Designing a Minibinder for a LAGLIDADG Homing Endonuclease

The target is a LAGLIDADG homing endonuclease domain-containing protein from Bacteria candidate phyla, possibly just one domain of it.

Target sequence: MVAGPKLAKGINYMINQIITPDNISGFVVGEGCFYVEFGHDKKYRLQTRVRPSFVIELAEDDVDILTAIGQSLGCGTIYHVDFGRYKNYQLKKWKRHVRYKVSNITDITTKLIPFFEQHPLFGKKAKAFYYFQEIVKMVLAKQHLATAGLDQIAKLVHQLHLINKRGI

Starting binder sequence: MDKLKVRFRQTDEQGKVYEAEKTIPASEENDLEDVFKELLKERGIDYDKIGLGSNPVLYVEFLKED

In silico complex, binder last:
């Protein structure tokens, strides 16, 4: 038996492998981002935009991983992003990539958060998830529509930002 | 400030294709899905009523201005 047939069969086996919930949690520890858009926007109550989301960005040839994650969570949009040659960016990261994003608040509360409650994250990602959950709870309770609640959300967003900045 | 031409394409579960373009400021942080939703809304299309399924796919292409 030569190595060639085993390697080819190994590649096919990986393509057909079923991703598990714990595979997803481990992948998210390394590649996922719990994000809250928080900033000035005059269209919003108190001129402040508060938008929780979850994002994974990968090279385009990794789209199958994002498809599997989206199917397992039952939510989220896959973006195929092509910058072409618009700008002189540092090249590989900005040419073609795929993005998985969950930004619908119902999907966040009924699918995304329960998934990671059932299949725990670790390390700083678990800490980021904690602050993300607290902000989402306040948004659901409409506390971001009042000054006191918005001030508390700002403190939580600051903590989340510090955690995300260290990983970048 | 430079501008980007952004082209969107999305297909619903029935095979209907939704396309739109917009020129946006290059240095602004934009939620691309929100930009697309607003463009469809201007045409009388409610994005939330498009039959996209549980895992929509959105194609986004940044173009140079001619």
């Amino acid at each position: 038996m030569v190595a060639g047939p085993k390697l080819a069969k190994g590649i096919n086996y990986m393509i057909n492998q079923i991703i598990t919930p714990d595979n997803i949690s481990g992948f998210v520890v390394g590649e996922g981002c719990f994000y809250v858009e928080f900033g000035h926007d005059k269209k919003y109550r108190l001129q402040t935009r508060v938008r929780p989301s979850f994002v994974i960005e990968l090279a385009e040839d990794d789209v199958d991983i994002l498809t599997a994650i989206g199917q397992s969570l039952g939510c989220g949009t896959i973006y195929h992003v092509d910058f072409g040659r618009y700008k002189n960016y540092q090249l590989k990261k900005w040419k073609r990539h795929v993005r998985y994003k969950v930004s619908n608040i119902t999907d966040i509360t009924t699918k995304l958060i329960p998934f990671f409650e059932q299949h725990p994250l670790f390390g700083k990602k678990a800490k980021a998830f904690y602050y993300f959950q607290e902000i989402v709870k306040m948004v659901l309770a409409k506390q971001h529509l009042a000054t006191a609640g918005l001030d508390q959300i700002a403190k939580l967003v600051h903590q989340l930002h510090l955690i995300n900045k260290r990983g970048i | 400030m430079d501008k980007l031409k952004v082209r969107f394409r999305q297909t619903d579960e029935q095979g209907k294709v939704y396309e739109a373009e917009k020129t946006i400021p290059a240095s602004e942080e934009n939620d691309l899905e929100d930009v697309f939703k607003e463009l469809l809304k201007e045409r009388g299309i409610d994005y939330d009523k498009i039959g996209l399924g549980s895992n929509p796919v959105l194609y986004v292409e940044f173009l140079k201005e001619d």

Every structure and binding change described here comes from a computer model's assessment of each variant, and none is measured.

What happens when the binder's Ser54, a loop residue that only grazes target Gly74, Cys75 and Gly76, becomes Phe?

Prediction: The design is expected to be a much weaker binder, and the starting sequence remains the baseline. No reliable complex emerges, perhaps because a large ring fits poorly so near the target's backbone.

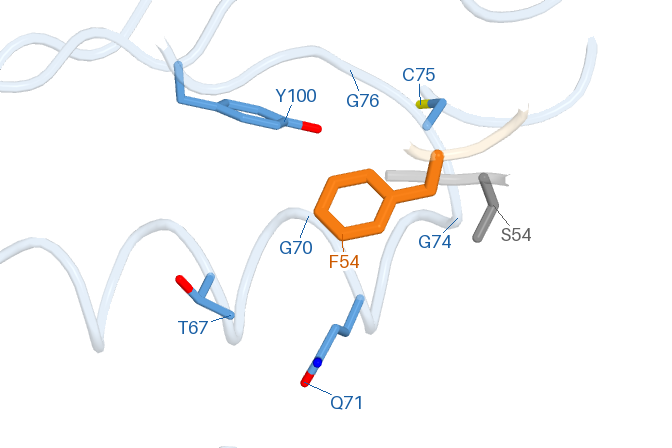
Ser54 to Phe near target Gly74, Cys75 and Gly76, with the old side chain gray, the new one orange and target residues blue. Dashes in these pictures mark polar contacts in a single prediction; the description keeps to bonds found in a majority of the models.

What about Leu58 to Thr with Glu61 to Gly, both in the binder's third strand? Leu58 forms backbone hydrogen bonds with target Ile78 and His80 and rests on Tyr79, while Glu61 lies near the target's like-charged Asp82.

Prediction: The pair is predicted to impair binding severely, leaving the binder's placement uncertain. Thr offers less nonpolar surface, and flexible Gly may loosen the strand that pairs with the target.

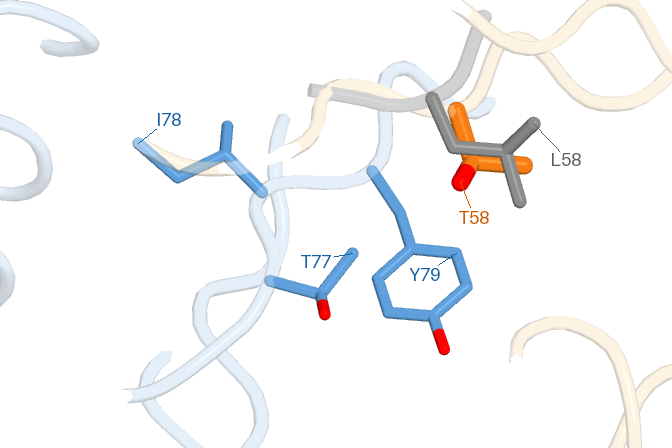
Leu58 to Thr beside target Thr77, Ile78 and Tyr79.

How does the binder fare with Leu4 to Gln and Glu33 to Tyr? Leu4, in the first strand, leans on target Tyr86. Glu33, in the helix, lies against target Tyr79 and hydrogen bonds to it.

Prediction: These substitutions are predicted to be very damaging, and no dependable arrangement is found. Losing either a nonpolar contact or an acidic hydrogen bond partner could be responsible.

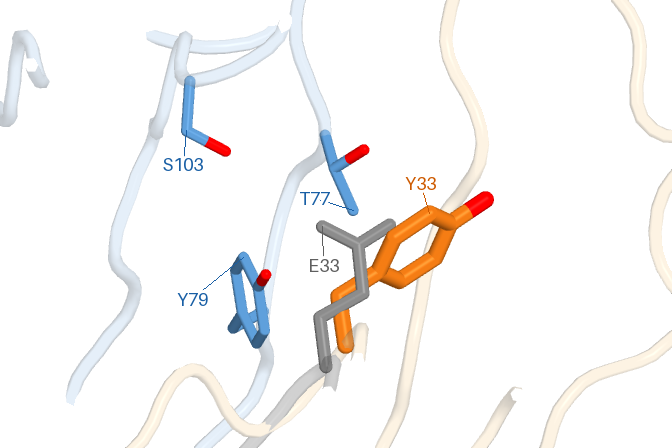
Glu33 to Tyr near target Thr77, Tyr79 and Ser103.

Suppose binder Asp2 becomes Tyr and Val57 becomes Ser. What follows, given that Asp2 only brushes target Tyr86, and Val57 is similarly marginal to Ile78 and His80?

Prediction: The design is expected to be a weaker binder. Tyr2 settles against target Tyr86 and Tyr89, but the binder shifts. Its Leu32 takes over the contact with target Tyr79, Glu33 turns to Ser103, and Leu4 leaves Tyr86. The new contacts apparently fail to repay those lost.

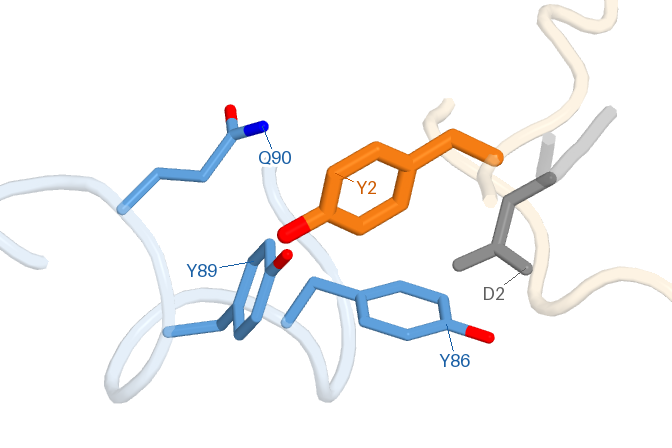
Asp2 to Tyr near target Tyr86, Tyr89 and Gln90, with the old binder overlaid on the new pose.

What is the effect of Leu52 to Ala with Pro56 to Arg? Binder Leu52 is in a loop with no lasting target contact. Pro56, in the third strand, sits on target Thr77 and bonds to the backbone of Ile78.

Prediction: The pair is predicted to improve binding and becomes the baseline. Arg56 keeps Pro's contacts. Binder Glu33 gains a hydrogen bond to target Thr77, Asn55 gains one to the backbone of Gln71, and Glu61 meets Asp82. The strand may seat better, though neither substitution can be credited alone.

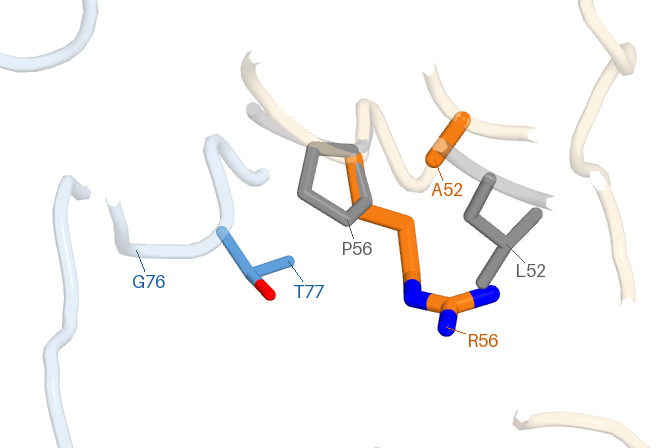
Pro56 to Arg and Leu52 to Ala, with target Gly76 and Thr77.

How do Asp31 to Ser and Leu58 to Arg compare with that baseline? The binder's loop residue Asp31 forms a salt bridge with target Arg49, close to the like-charged Glu37. Leu58 pairs with the target's strand and covers Tyr79.

Prediction: Together they are predicted to diminish binding sharply. Ser31 makes no lasting contact. Arg58 reaches target Thr77 and Tyr79 but lacks the backbone bond to His80, and binder Glu33 and Asn55 release Thr77 and Gly70. Trading an acid for a base probably suits this positively charged region poorly.

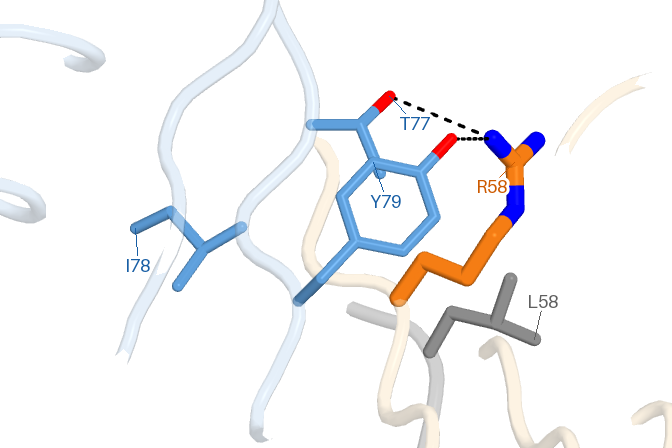
Leu58 to Arg beside target Thr77, Ile78 and Tyr79.

What if binder Arg56, which lies on target Thr77 and pairs with Ile78, becomes Met, while Tyr59, which rests on target His80, becomes Gln?

Prediction: A far weaker binder is expected, with no convincing bound structure. The loss of an aromatic ring against His80 is one plausible cause, though Met56 may contribute.

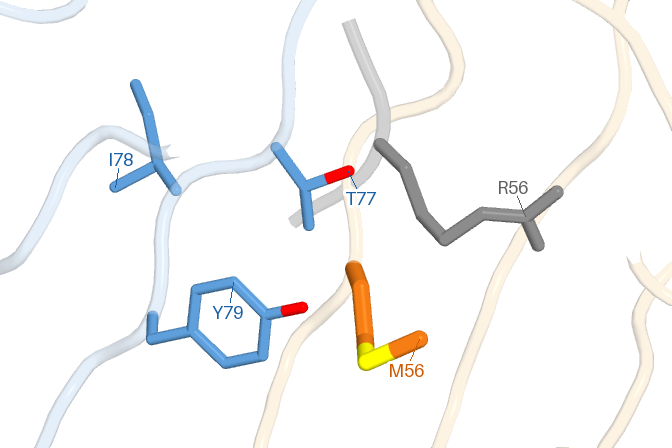
Arg56 to Met beside target Thr77, Ile78 and Tyr79.

What comes of Leu4 to Gln with Val60 to Gln? Binder Leu4 touches target Tyr86, and Val60 makes backbone hydrogen bonds with target His80 and Asp82.

Prediction: The combination is predicted to be highly damaging, and the complex cannot be modelled with confidence. Both substitutions make nonpolar strand positions polar, which could disturb the binder's fold as well as the interface.

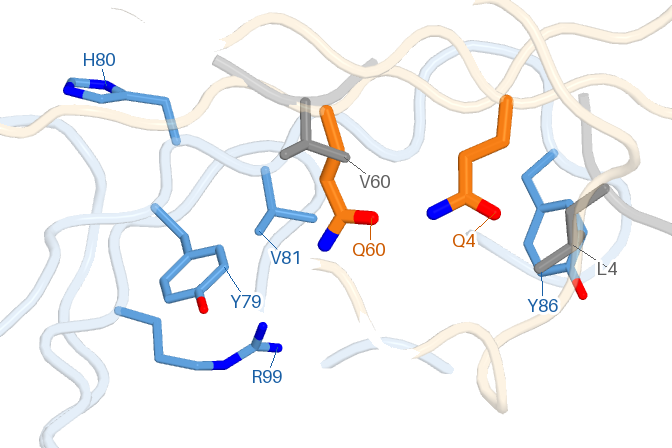
Val60 to Gln and Leu4 to Gln, with target Tyr79, His80, Val81 and Tyr86.

What does Asp2 to Arg do by itself? In the current baseline, this binder residue only skims target Asn88.

Prediction: The substitution is predicted to be tolerated, with little change, and is not kept. Arg2 hydrogen bonds to target Tyr86, and binder Glu65 also meets that ring. These peripheral contacts may be too exposed to add much.

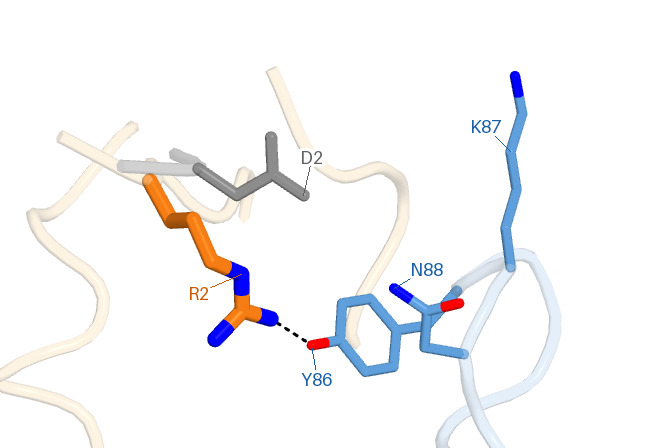
Asp2 to Arg near target Tyr86, Lys87 and Asn88.

How does the binder respond to Leu32 to Lys and Lys64 to Tyr? Leu32, in the helix, makes slight contact with target Arg99, while Lys64, in the third strand, now has no consistent partner.

Prediction: The pair is predicted to impair binding heavily, and no trustworthy placement results. Lys32 might be repelled by Arg99, but such sparse contacts leave the cause unclear.

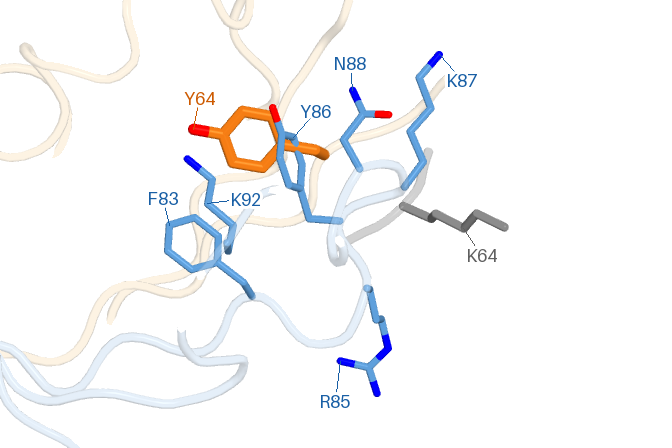
Lys64 to Tyr near target Phe83, Tyr86 and Lys87, with the variant overlaid on the earlier design's pose.

What about Asn55 to Pro with Val60 to Ile? Binder Asn55 lies on target Gly70 and hydrogen bonds to the backbone of Gly70, Gln71, Cys75 and Gly76. Val60 pairs with target His80 and Asp82.

Prediction: The pair is predicted to leave binding about the same, so the baseline stands. Pro55 nestles against target Gly70, Gln71, Ile78 and Tyr100, while Ile60 keeps the pairing and touches Tyr79 and Val81. Binder Ser54 picks up target Gly74, and Phe62 and Leu63 engage Tyr86. These gains may offset Asn's lost hydrogen bonds.

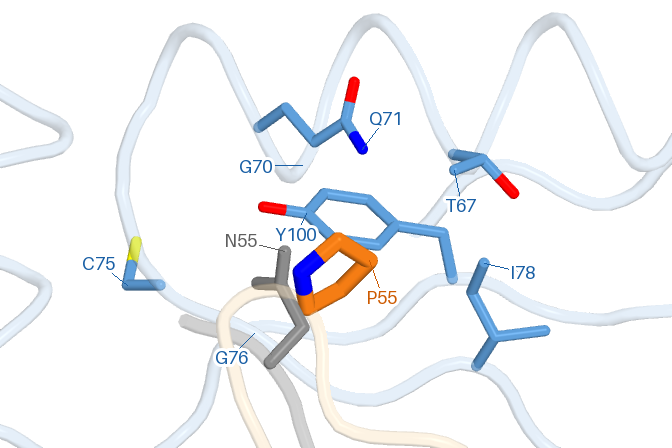
Asn55 to Pro among target Gly70, Gln71, Ile78 and Tyr100.

And what of Val60 to Ile alone, at the binder position that pairs with target His80 and Asp82?

Prediction: This design is expected to be a much weaker binder. Ile60 stays paired and touches target Tyr79, but binder Asn55 loses its hydrogen bonds to Gly70, Gln71 and Cys75. The extra bulk may nudge the strand in a way that Pro55, needing no such bonds, can accommodate.

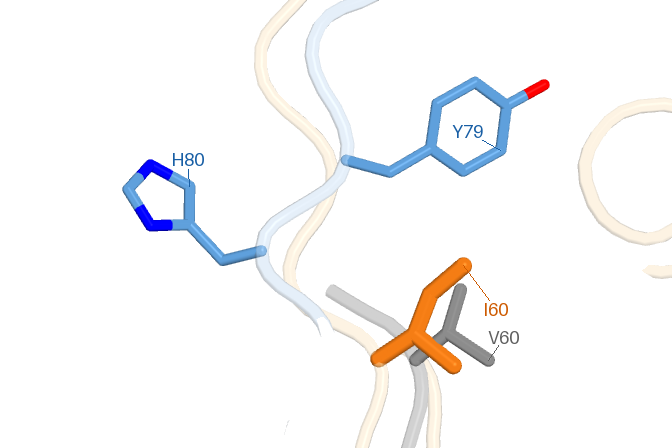
Val60 to Ile beside target Tyr79 and His80.

What happens with Tyr59 to Arg and Leu63 to Met? Binder Tyr59 lies against target His80, whereas Leu63, farther along the strand, has no stable contact.

Prediction: The substitutions are predicted to diminish binding greatly, with no well-defined complex. As with Gln59, removing the ring is a reasonable suspect, although neither design changes Tyr59 alone.

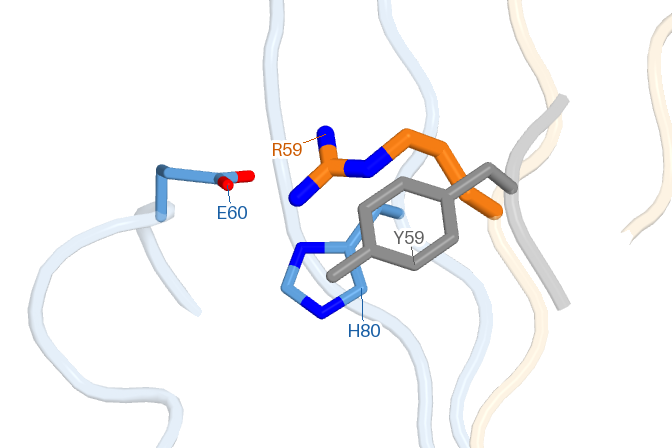
Tyr59 to Arg near target Glu60 and His80.

What results from Leu58 to Pro with Glu61 to Gln? Binder Leu58 rests on target Tyr79 and pairs with Ile78 and His80. Glu61 touches target Asp82 despite their shared charge.

Prediction: The pair is predicted to be severely damaging, and the binder finds no reliable position. Pro has no backbone NH to donate, so it probably breaks the strand pairing, obscuring any benefit from neutralizing Glu61.

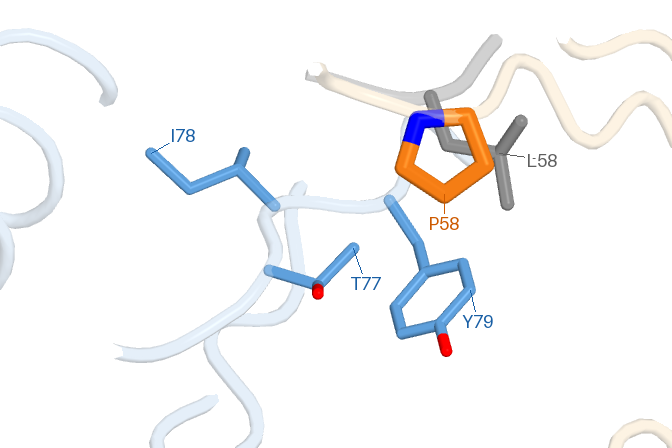
Leu58 to Pro beside target Thr77, Ile78 and Tyr79.

How do Arg56 to Glu and Val57 to Phe fare? Binder Arg56 contacts target Thr77 and the backbone of Ile78, while Val57 only grazes Ile78 and His80.

Prediction: Binding is predicted to be greatly impaired, with no credible bound arrangement. Glu56 could repel the binder's own Glu33, which also meets target Thr77, or Phe57 could crowd the paired strands.

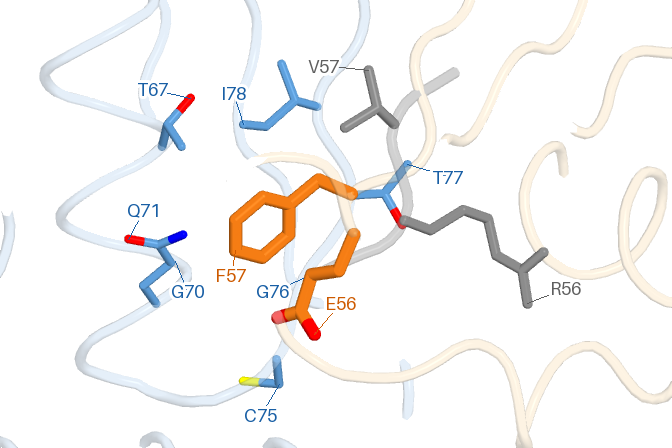
Val57 to Phe and Arg56 to Glu, with target Gly70, Gly76, Thr77 and Ile78.

What about Glu42 to Lys with Asn55 to His? Glu42, in the binder's helix, has no regular target contact. Asn55 hydrogen bonds to the target's backbone at Gly70, Gln71, Cys75 and Gly76.

Prediction: The pair is predicted to be advantageous and becomes the baseline. His55 gives up those bonds to lie against target Thr67, Gly70 and Ile78, while Lys42 remains unengaged. Together with Pro55, this suggests that a snug ring can replace the hydrogen bonds, though Lys42 may help indirectly.

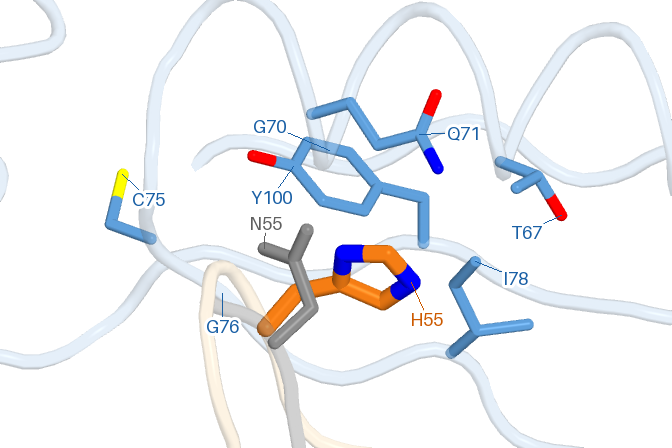
Asn55 to His among target Thr67, Gly70, Gln71 and Ile78.

What does Leu58 to Met do alone, at the binder position that pairs with target Ile78 and His80 and leans on Tyr79?

Prediction: The substitution is predicted to boost binding and is carried forward. Met58 keeps the pairing and spans both Thr77 and Tyr79, probably because its flexible, nonpolar chain can follow that surface. The binder shifts: Asn30 bonds to target Arg49, Leu32 meets Tyr79, and Asp31 leaves Arg51 and the like-charged Glu37 for a salt bridge with Lys43. Binder Leu4 loses target Tyr86.

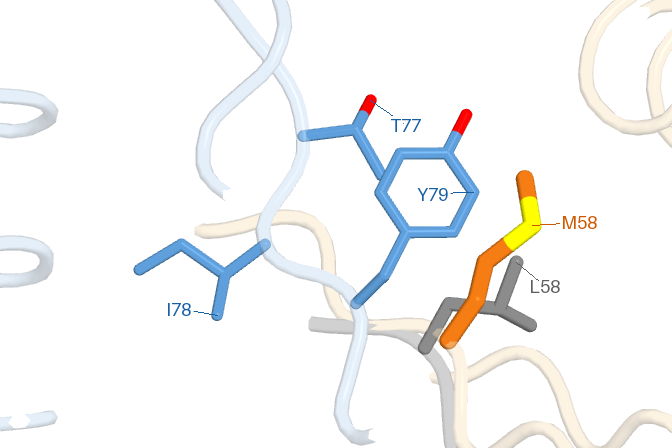
Leu58 to Met beside target Thr77, Ile78 and Tyr79.

What follows from Ile45 to Val, in a binder loop with no persistent target contact?

Prediction: The design is expected to be a far weaker binder, and the baseline is unchanged. Val45 also stays off the target. Binder Asp2, Asn30 and Glu33 lose hydrogen bonds to target Tyr86, Arg49 and Tyr79, while new links form to Arg51, Ser103 and Cys75. The effect seems indirect, perhaps through the binder's internal packing.

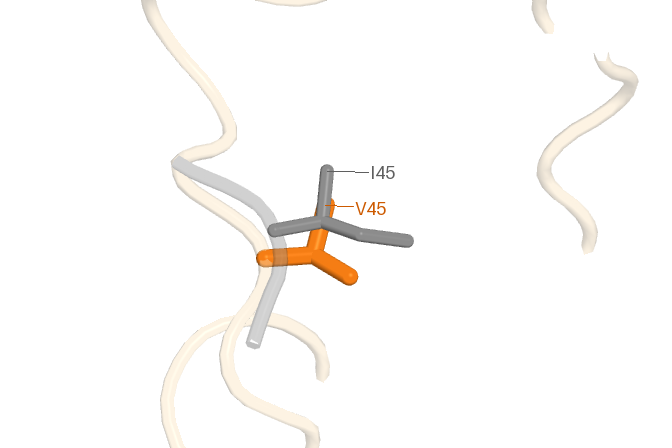
Ile45 to Val, with no target residue close enough to be drawn.

The best design overall carries Glu42 to Lys, Leu52 to Ala, Asn55 to His, Pro56 to Arg and Leu58 to Met. It is expected to be a much stronger binder than the starting sequence, and its interface is modelled with confidence.

Final binder sequence: MDKLKVRFRQTDEQGKVYEAEKTIPASEENDLEDVFKELLKKRGIDYDKIGAGSHRVMYVEFLKED

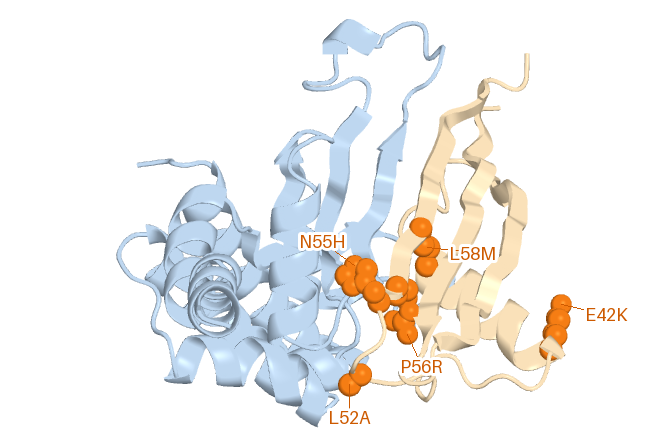
The final complex, with the target pale blue, the binder pale orange and the side chains that differ from the start as orange spheres.

So what does this target want? The predictions favor a binder strand that pairs with the backbone of target Ile78, His80 and Asp82. Along it, they favor Arg56 against target Thr77, flexible nonpolar Met58 across Thr77 and Tyr79, aromatic Tyr59 on His80, compact Val60 on Val81, and Phe62 against Val81, Phe83 and Tyr86. Position 55 accepts a ring, although His55 holds no steady contact in the final complex.

The predictions also favor an acidic patch, with binder Glu29, Asp31 and Asp34 facing target Arg99, Lys43, Arg49 and Arg51. Nearby, binder Asn30 and Glu33 supply hydrogen bonds and Leu32 covers target Tyr79.

They argue against Phe at binder position 54, Val at 45, and Ile at 60 alongside Asn55. Less certainly, since the substitutions come in pairs, they disfavor Pro or Gly within the pairing strand, polar replacements for Leu4, Leu58 or Val60, and the loss of Tyr59 or the acidic patch's charges.